# Fitting a minibinder to a DUF3151 family protein

How can one small protein cover a surface where methionines and valines sit beside arginines and aspartates? Nonpolar side chains favor burial, while charged ones give up their water at a cost. This is the problem posed by a largely helical site on our target, a DUF3151 family protein from Actinomycetota. All structures and binding effects here are computed estimates, and none has been tested experimentally.

The target sequence: MSANVNLSGVGPADMRLPEVDTQLTAALDSALNQCDRDRRSAVVQLVAANPTYLEGWAWMGALGRDTMDSYMAYRVGYHRGLDALRGNGWKGSGYVRWSHLPNRGFLKCLQGLAKTSRLIGDNAEADRCEQFLLQLDPSHTF

The starting binder, 78 residues long: DSFFGKLSDEQIKLLAKVIDARDKKSIDKALKKAEEFEKKDGKSKFYDFLFKYLKLVKKNPKAKSPADKYMVEFMLKH

This is the structural model for those sequences.
């Protein structure tokens, strides 16, 4: 039964970001298949051409050369992800679930921001991000 | 260390504020704070980057930002 939309909504509706252009997902896959020396540069170039592509920012963070490099990528991707959520009608209270694949770019950036905030010593920000992940998807283990 | 060298805790918090700034009030506040930091610390690649980024954000605060493209190109170069 039912993939029914939560239109009647006593509680907040799930936020479902739009499907990503398959050309972008294919380009990311191609970039990630580059040899170790070229992989980061290929991902960075993809994101330069597509700065709203949230999964791209998440991979720039994962491939960061040091903690600050990763932190900068996750920070930008997180804020651009908030822009995308709000641009798609999110009011701050709806769930943003991991099970919906297009949401994963944002969630990966938020998770990366939590981890890198902890590493640079901003424990208050790390705690905030971890609590925000739990609010967004309480059924997923991050 | 990164292209910027070692950043202090206060400089890292400033960087986060700069990236977070998206409306006129927060952009102007981040710019003023960056100017205050530079006055105390002296000129550096870090502050040059922050000012260039903020100038681009201020120019186009609501669009898919040339500032984000500048950020990525900076990270690729360094």
């Amino acid at each position: 039964m039912s993939a029914n939309v939560n239109l009647s909504g006593v509680g907040p509706a799930d936020m479902r970001l739009p499907e990503v252009d398959t050309q972008l997902t294919a380009a990311l896959d191609s970039a990630l298949n580059q040899c170790d020396r070229d992989r980061r540069s290929a991902v960075v170039q993809l994101v330069a051409a597509n700065p709203t592509y949230l999964e791209g920012w998440a991979w720039m963070g994962a491939l960061g050369r040091d903690t600050m490099d990763s932190y900068m990528a996750y920070r930008v991707g997180y804020h651009r992800g908030l822009d995308a959520l709000r641009g798609n009608g999110w009011k701050g209270s709806g769930y943003v679930r991991w099970s919906h694949l297009p949401n994963r770019g944002f969630l990966k950036c938020l998770q990366g921001l939590a981890k890198t905030s902890r590493l640079i010593g901003d424990n208050a920000e790390a705690d905030r991000c971890e609590q925000f992940l739990l609010q967004l998807d309480p059924s997923h283990t991050f | 260390d990164s292209f910027f060298g070692k950043l202090s805790d206060e400089q890292i918090k400033l960087l986060a504020k700069v990236i977070d700034a998206r409306d006129k009030k927060s952009i102007d506040k981040a710019l003023k704070k960056a100017e205050e930091f530079e006055k105390k610390d002296g000129k550096s690649k870090f502050y040059d980057f922050l000012f260039k980024y903020l100038k681009l954000v201020k120019k186009n605060p609501k669009a898919k930002s040339p500032a984000d493209k500048y950020m990525v190109e900076f990270m690729l170069k360094h």

Each step makes one or more replacements in the binder and is compared with the running best, initially the starting design.

## Helix 2 and the chain ends

What happens with Ser2Val/Asp20Thr/His78Phe? In the binder, Ser2 grazes target Asp66, Asp20 in helix 2 hydrogen-bonds to target His79, and the terminal His78 makes a backbone hydrogen bond to target Arg65. The variant ranks far worse. Thr20 still rests against the histidine, but both hydrogen bonds disappear, which plausibly contributes to the decline.

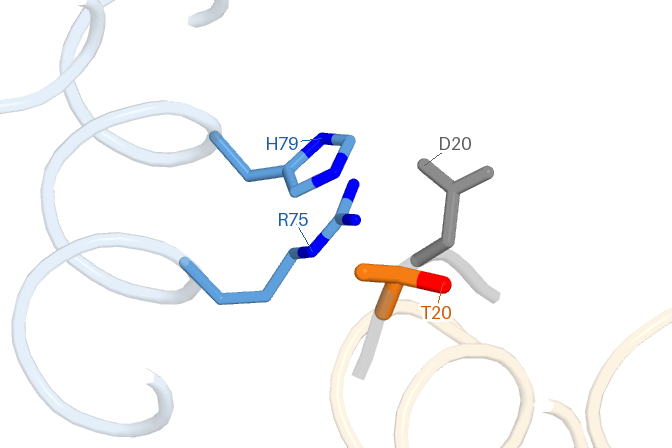
Asp20Thr beside target Arg75 and His79, with the old side chain in gray, the new one in orange and target residues in blue. The close-ups each come from a single predicted structure, whose polar contacts are dashed; some don't hold up in repeat predictions, and the text doesn't count them.

Can Asp9Glu matter, when this helix 2 aspartate has no lasting contact with the target? Predicted affinity increases, and the variant becomes the running best. Glu9 lies near target Asp122, a like charge that hardly explains the gain. The benefit may be indirect, since binder Tyr53 now hydrogen-bonds to target Arg80 and binder Arg22 no longer sits close to that positive charge.

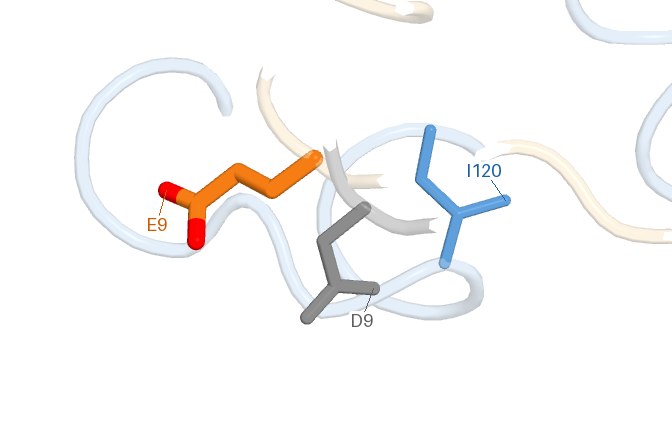
Asp9Glu, shown with target Ile120.

What does Asp1Ser/Val57Gly do? Binder Asp1 brushes target Asp66, while Val57 in helix 4 has no regular partner on the target. This step ranks far worse, and the binder cannot be placed reliably. Glycine's flexibility tends to destabilize helices, so damage to the binder's own fold is one possible cause.

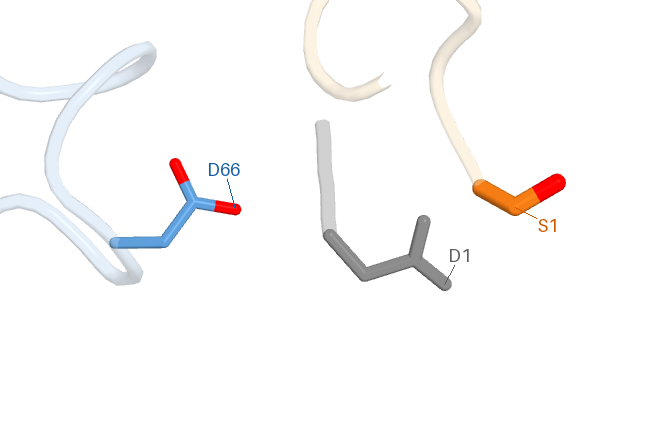
Asp1Ser near target Asp66, with the variant superimposed on the earlier design's pose.

How does Ile12Phe/Leu76Met fare? Binder Ile12 in helix 2 nestles among target Met68, Tyr71 and Ile120, and Leu76 in helix 5 meets target Val44. Predicted affinity decreases sharply. Met76 keeps the leucine's contact, but Phe12 loses target Ile120, and binder Phe3 leaves target Met72. A broad ring may fit poorly where the branched isoleucine sits, though the two replacements are not separated here.

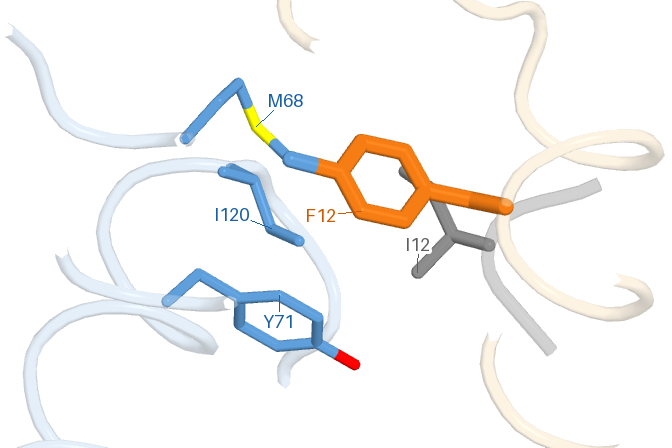
Ile12Phe among target Met68, Tyr71 and Ile120.

What follows from Ala16Thr/Lys64Gly? Binder Ala16 in helix 2 lies against target Arg75, while the loop residue Lys64 forms a salt bridge with target Asp83 and presses against target Arg80. The pair is predicted to strengthen binding greatly, and both replacements are carried forward. Thr16 keeps the alanine's partner, Gly64 skims target Pro51 and Thr52, and binder Phe4 gains target Met68. Threonine may fill its space better, or removing lysine may ease repulsion, although binder Arg22 now approaches target Arg80 instead.

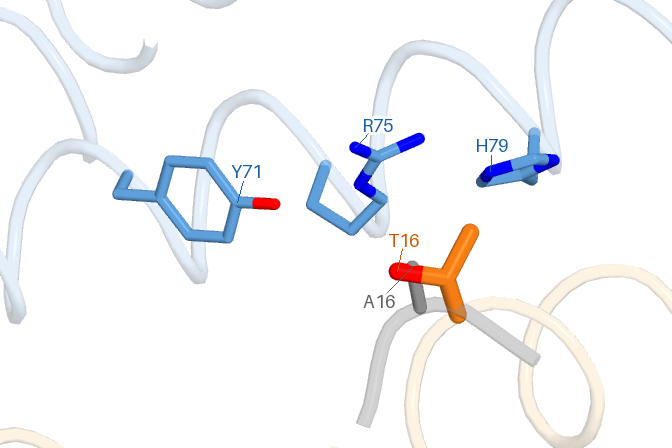
Ala16Thr with target Tyr71, Arg75 and His79.

What about Ile12Met alone, at a position that now touches target Met68 and Tyr71? It ranks far worse. Met12 retains only the first of these partners. Methionine is nonpolar too, so the result suggests that the shape and relative stiffness of isoleucine matter here.

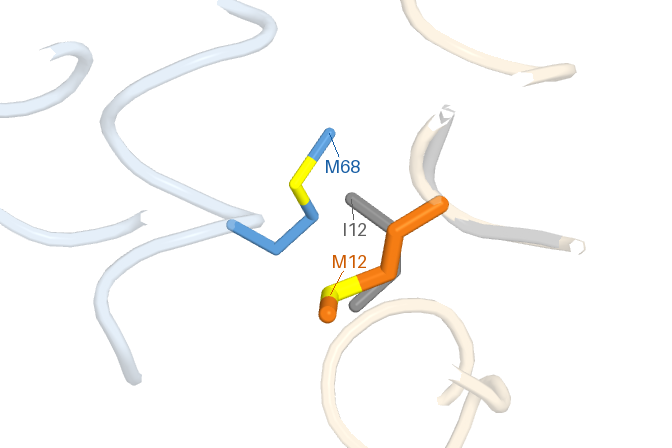
Ile12Met beside target Met68, with the old binder superimposed on the new pose.

Where does Asp1Ser/Val57Gly/Ser65Asp land, given that none of the three old residues consistently touches the target in the running best? It is predicted to weaken binding greatly. Ser1 hydrogen-bonds to target Asp66 and touches target Met68, while Gly57 and the loop residue Asp65 stay unengaged. Binder Met75 loses target Trp57. A glycine in helix 4 is again a reasonable suspect, but it is not isolated.

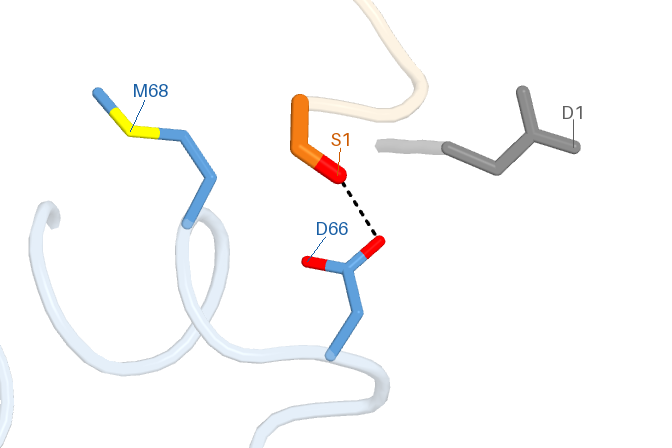
Asp1Ser with target Asp66 and Met68, the old binder overlaid on the new pose.

How does the design respond to Thr16Ile/Ser65Asp? Binder Thr16 rests on target Arg75, and Ser65 has no settled contact. Predicted affinity decreases steeply. Asp65 gains target Pro51 and a salt bridge to target Arg80, yet Ile16 switches to target Tyr71, and binder Ile12 and Ile19 lose target Tyr71 and Val76, respectively. The larger residue may displace helix 2, costing more than a new salt bridge repays.

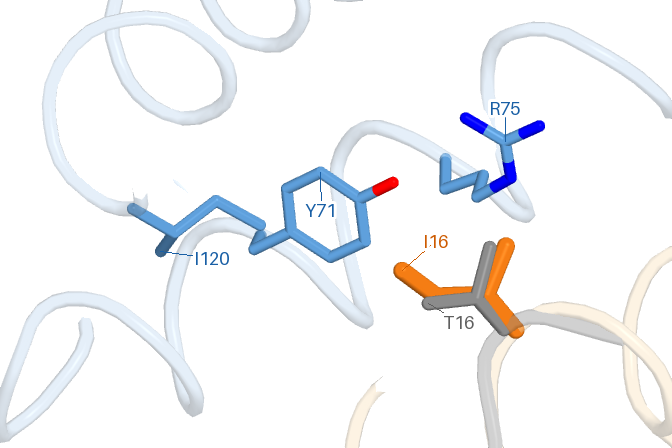
Thr16Ile with target Tyr71, Arg75 and Ile120, the old binder overlaid on the new pose.

## Helix 5 and the loop before it

What is the effect of Ala63Asn/Leu76Met? Binder Ala63 just reaches target Thr52 from the loop, and Leu76 lies against target Val44. The variant ranks worse. Met76 preserves that packing, while Asn63 finds no lasting partner. Farther away, binder Phe4, Ile12 and Thr16 each lose a contact, suggesting that the binder sits differently as a whole.

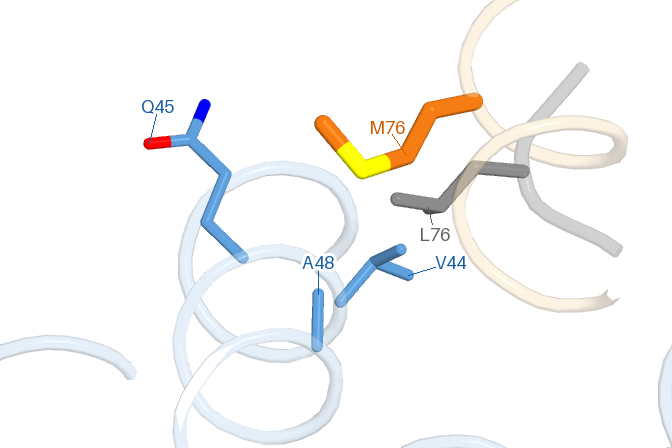
Leu76Met near target Val44, Gln45 and Ala48.

Binder Val72 in helix 5 sits against target Val47, Ala48 and Trp57, so what does Val72Met do there? It is predicted to weaken binding substantially. The methionine touches the same residues, but binder Ile19 and Arg22 lose their hold on target Arg80. The longer side chain probably fits this patch only if other parts of the interface shift.

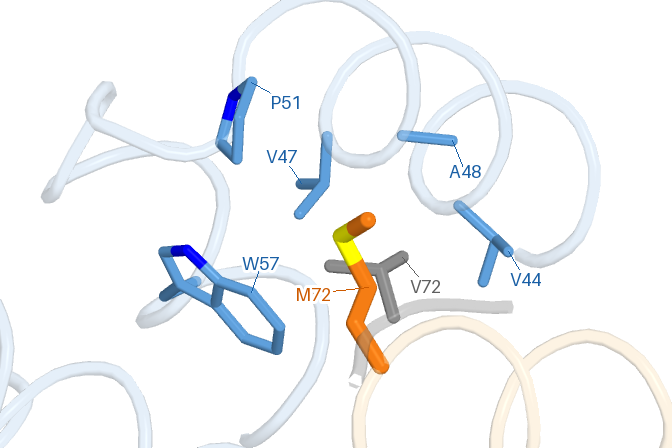
Val72Met amid target Val44, Val47, Ala48, Pro51 and Trp57.

What comes of Asp68Gly, which removes a helix 5 side chain lying on target Pro51? This step ranks far worse. Gly68 makes only glancing contact with target Trp57 and Arg80, and binder Ile19 loses target His79 and its backbone hydrogen bond to target Arg80. Both lost packing and a more flexible helix could contribute.

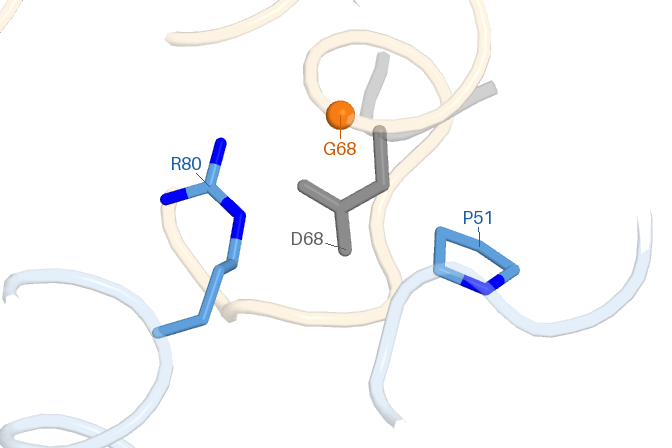
Asp68Gly with target Pro51 and Arg80.

How does Val72Ile compare, adding a single carbon to the valine that faces target Val47, Ala48 and Trp57? Predicted affinity decreases by a wide margin. Ile72 keeps those partners and also reaches target Pro51, which binder Asp68 gives up. Together with the methionine result, this suggests a space with little room beyond valine.

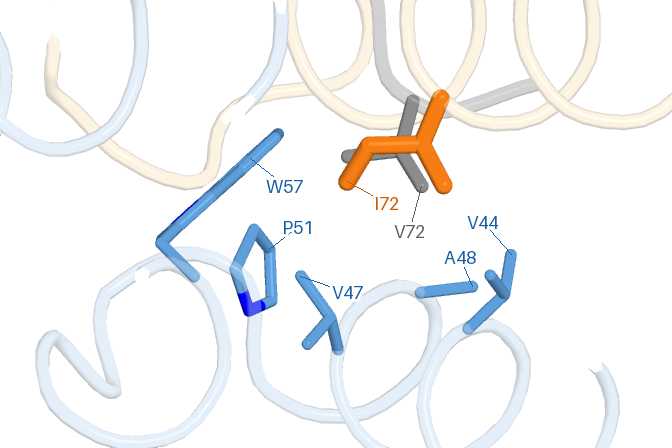
Val72Ile amid target Val44, Val47, Ala48, Pro51 and Trp57.

## Across both contact helices and their edges

What happens with Asp1Ser/Thr16Val/Leu76Met? Binder Asp1 has no persistent partner, Thr16 touches target Arg75, and Leu76 touches target Val44. The variant ranks better and becomes the running best. Ser1 makes a backbone hydrogen bond to target Asp66 and lies against target Asp69, while Val16 and Met76 keep their predecessors' contacts. Valine resembles threonine with a methyl in place of the hydroxyl, which may suit the nonpolar stem of the arginine, though any of the three replacements could contribute.

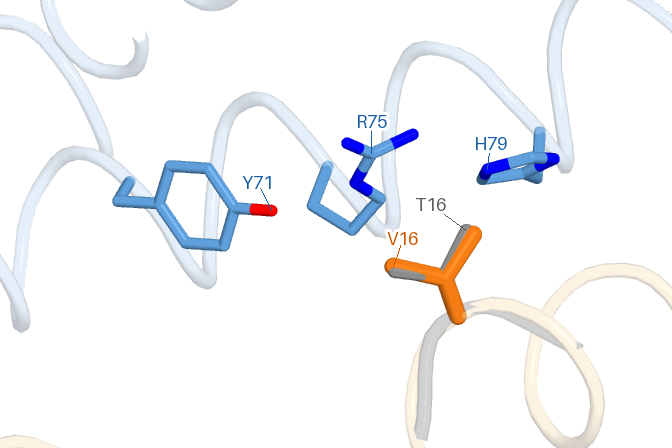
Thr16Val with target Tyr71, Arg75 and His79.

Does Tyr53Leu/Ala63Gly make a difference? Binder Tyr53 in helix 4 now only grazes target Arg80, as Ala63 does target Thr52. The pair ranks far worse and yields no dependable arrangement of the complex. Such light contacts do not explain the result, and the cause may lie in the binder's own packing or loop shape.

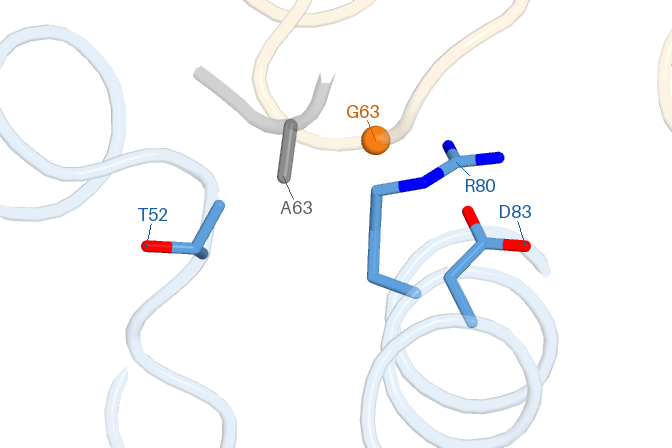
Ala63Gly with target Thr52, Arg80 and Asp83.

What if Val16Ala returns the residue facing target Arg75 to its starting identity? Predicted affinity decreases sharply. Ala16 still touches the arginine, but binder Ser1 loses its contacts and Phe4 leaves target Met72. This single replacement shows that position 16 itself matters to the prediction, perhaps because valine's extra bulk helps seat helix 2.

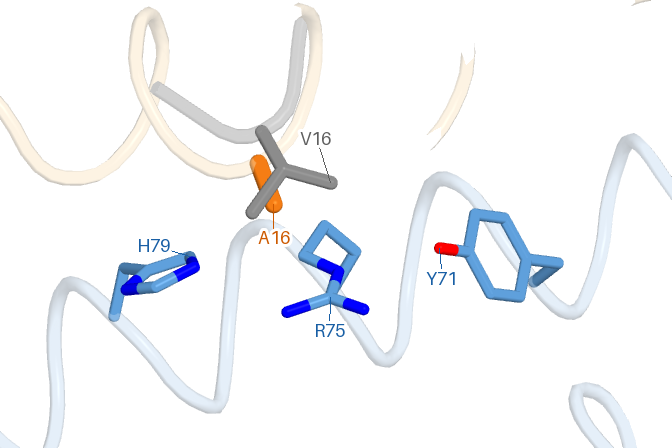
Val16Ala with target Tyr71, Arg75 and His79.

How does helix 2 take Ile19Leu/Asp20Ala? Binder Ile19 touches target Val76 and His79 and makes a backbone hydrogen bond to target Arg80, while Asp20 hydrogen-bonds to that same histidine. The step is predicted to weaken binding greatly. Leu19 moves to target Met72 and Arg75, and Ala20 scarcely reaches the histidine. Altered branching and the missing polar group may both loosen this end of the helix.

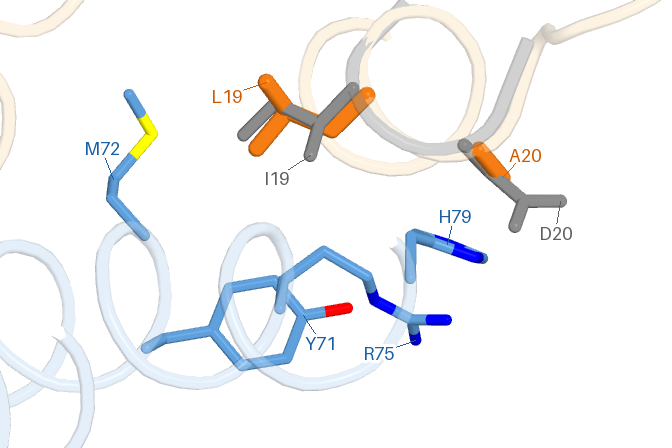
Ile19Leu/Asp20Ala with target Tyr71, Met72, Arg75 and His79, the old binder overlaid on the new pose.

What do two leucines do in Val72Leu/Met75Leu? Binder Val72 meets target Val47, Ala48 and Trp57, and its helix 5 neighbor Met75 reaches among target Trp57, Met60, Met72 and Ala73. The variant ranks far worse, with no trustworthy placement on the target. Crowding at binder position 72 would agree with the earlier steps, and a forked leucine may also fail to follow methionine's slender path.

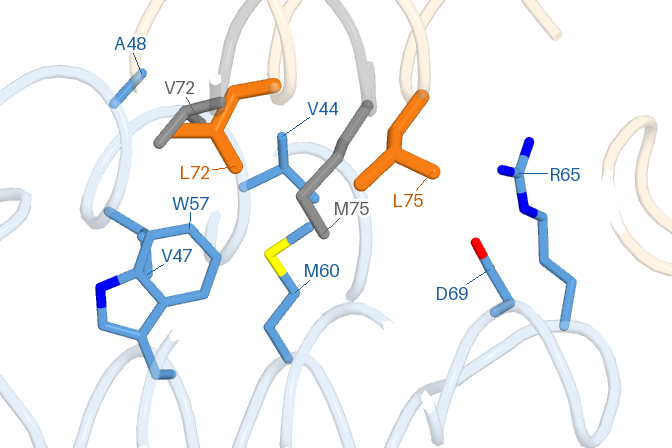
Val72Leu/Met75Leu with target Val44, Val47, Ala48, Trp57, Met60, Arg65 and Asp69.

Where does Asn60Asp/Met76Ala leave the design? Binder Asn60 lies in a loop with no sustained target contact, and Met76 rests on target Val44. Predicted affinity is essentially unchanged, and the running best stays as it is. Asp60 remains unengaged, while Ala76 gives up the packing and, along with binder Met75, forms a backbone hydrogen bond to target Arg65. These bonds may offset the smaller side chain.

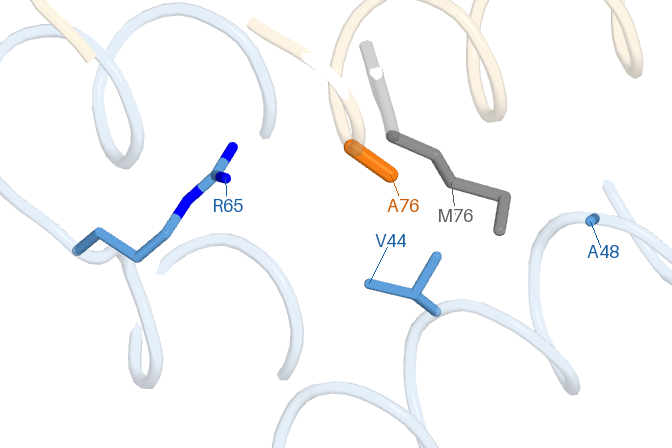
Met76Ala near target Val44, Ala48 and Arg65.

Which way does Arg22Leu go? This binder loop arginine lies against the like-charged target Arg80 and forms a salt bridge with target Asp83. The replacement ranks far worse. Leu22 holds no stable contact with the target, suggesting that arginine's reach and salt bridge outweigh any repulsion.

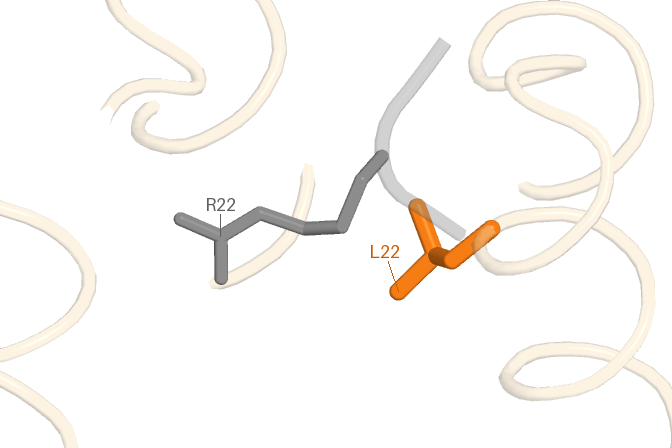
Arg22Leu, with the old binder overlaid on the new pose and no target residue near enough to be drawn.

## The interface as a whole

The overall best design carries Asp1Ser/Asp9Glu/Ala16Val/Lys64Gly/Leu76Met relative to the start. It ranks far better than the starting design, and its interface is predicted with confidence.

Its sequence: SSFFGKLSEEQIKLLVKVIDARDKKSIDKALKKAEEFEKKDGKSKFYDFLFKYLKLVKKNPKAGSPADKYMVEFMMKH

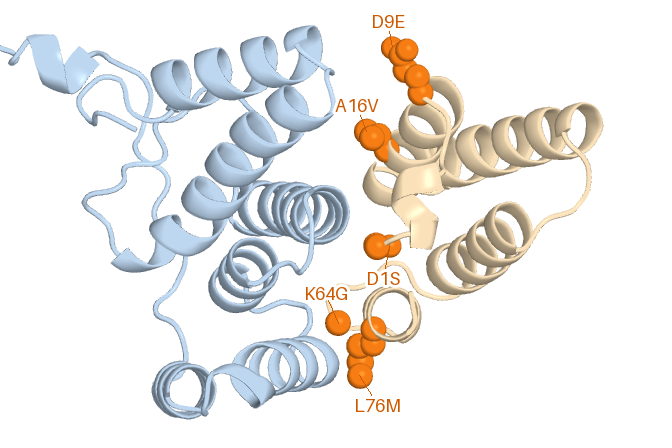
The whole final complex, with the target in pale blue, the binder in pale orange and side chains that differ from the start as orange spheres.

What, then, does this target want from a binder? On helix 5, the predictions favor closely sized nonpolar side chains. Binder Val72 fits against target Val47, Ala48 and Trp57, where both isoleucine and methionine rank far worse. Binder Met75 reaches among target Trp57, Met60, Met72 and Ala73, though its contribution is never isolated. Binder Asp68 on target Pro51 is much preferred to glycine, whereas binder position 76 appears more tolerant.

Along helix 2, the predictions favor side chains that branch close to the backbone: Ile12 on target Tyr71, the smaller Val16 on target Arg75, and Ile19 on target Val76 and His79. Binder Phe4 and Leu15 cover target Met72 nearby. At the polar edge, the favored design pairs binder Asp20 with target His79, Arg22 with target Asp83, and Ser1 with target Asp66.

The predictions argue against enlarging binder Val72, reshaping Ile12, shrinking Val16 to alanine or replacing Arg22 with leucine. Variants that lose binder Asp20, Tyr53 or Val57 also rank far worse, although always in company with other replacements. They are a reason to take care over both the polar edge and the helix that supports the contact surface.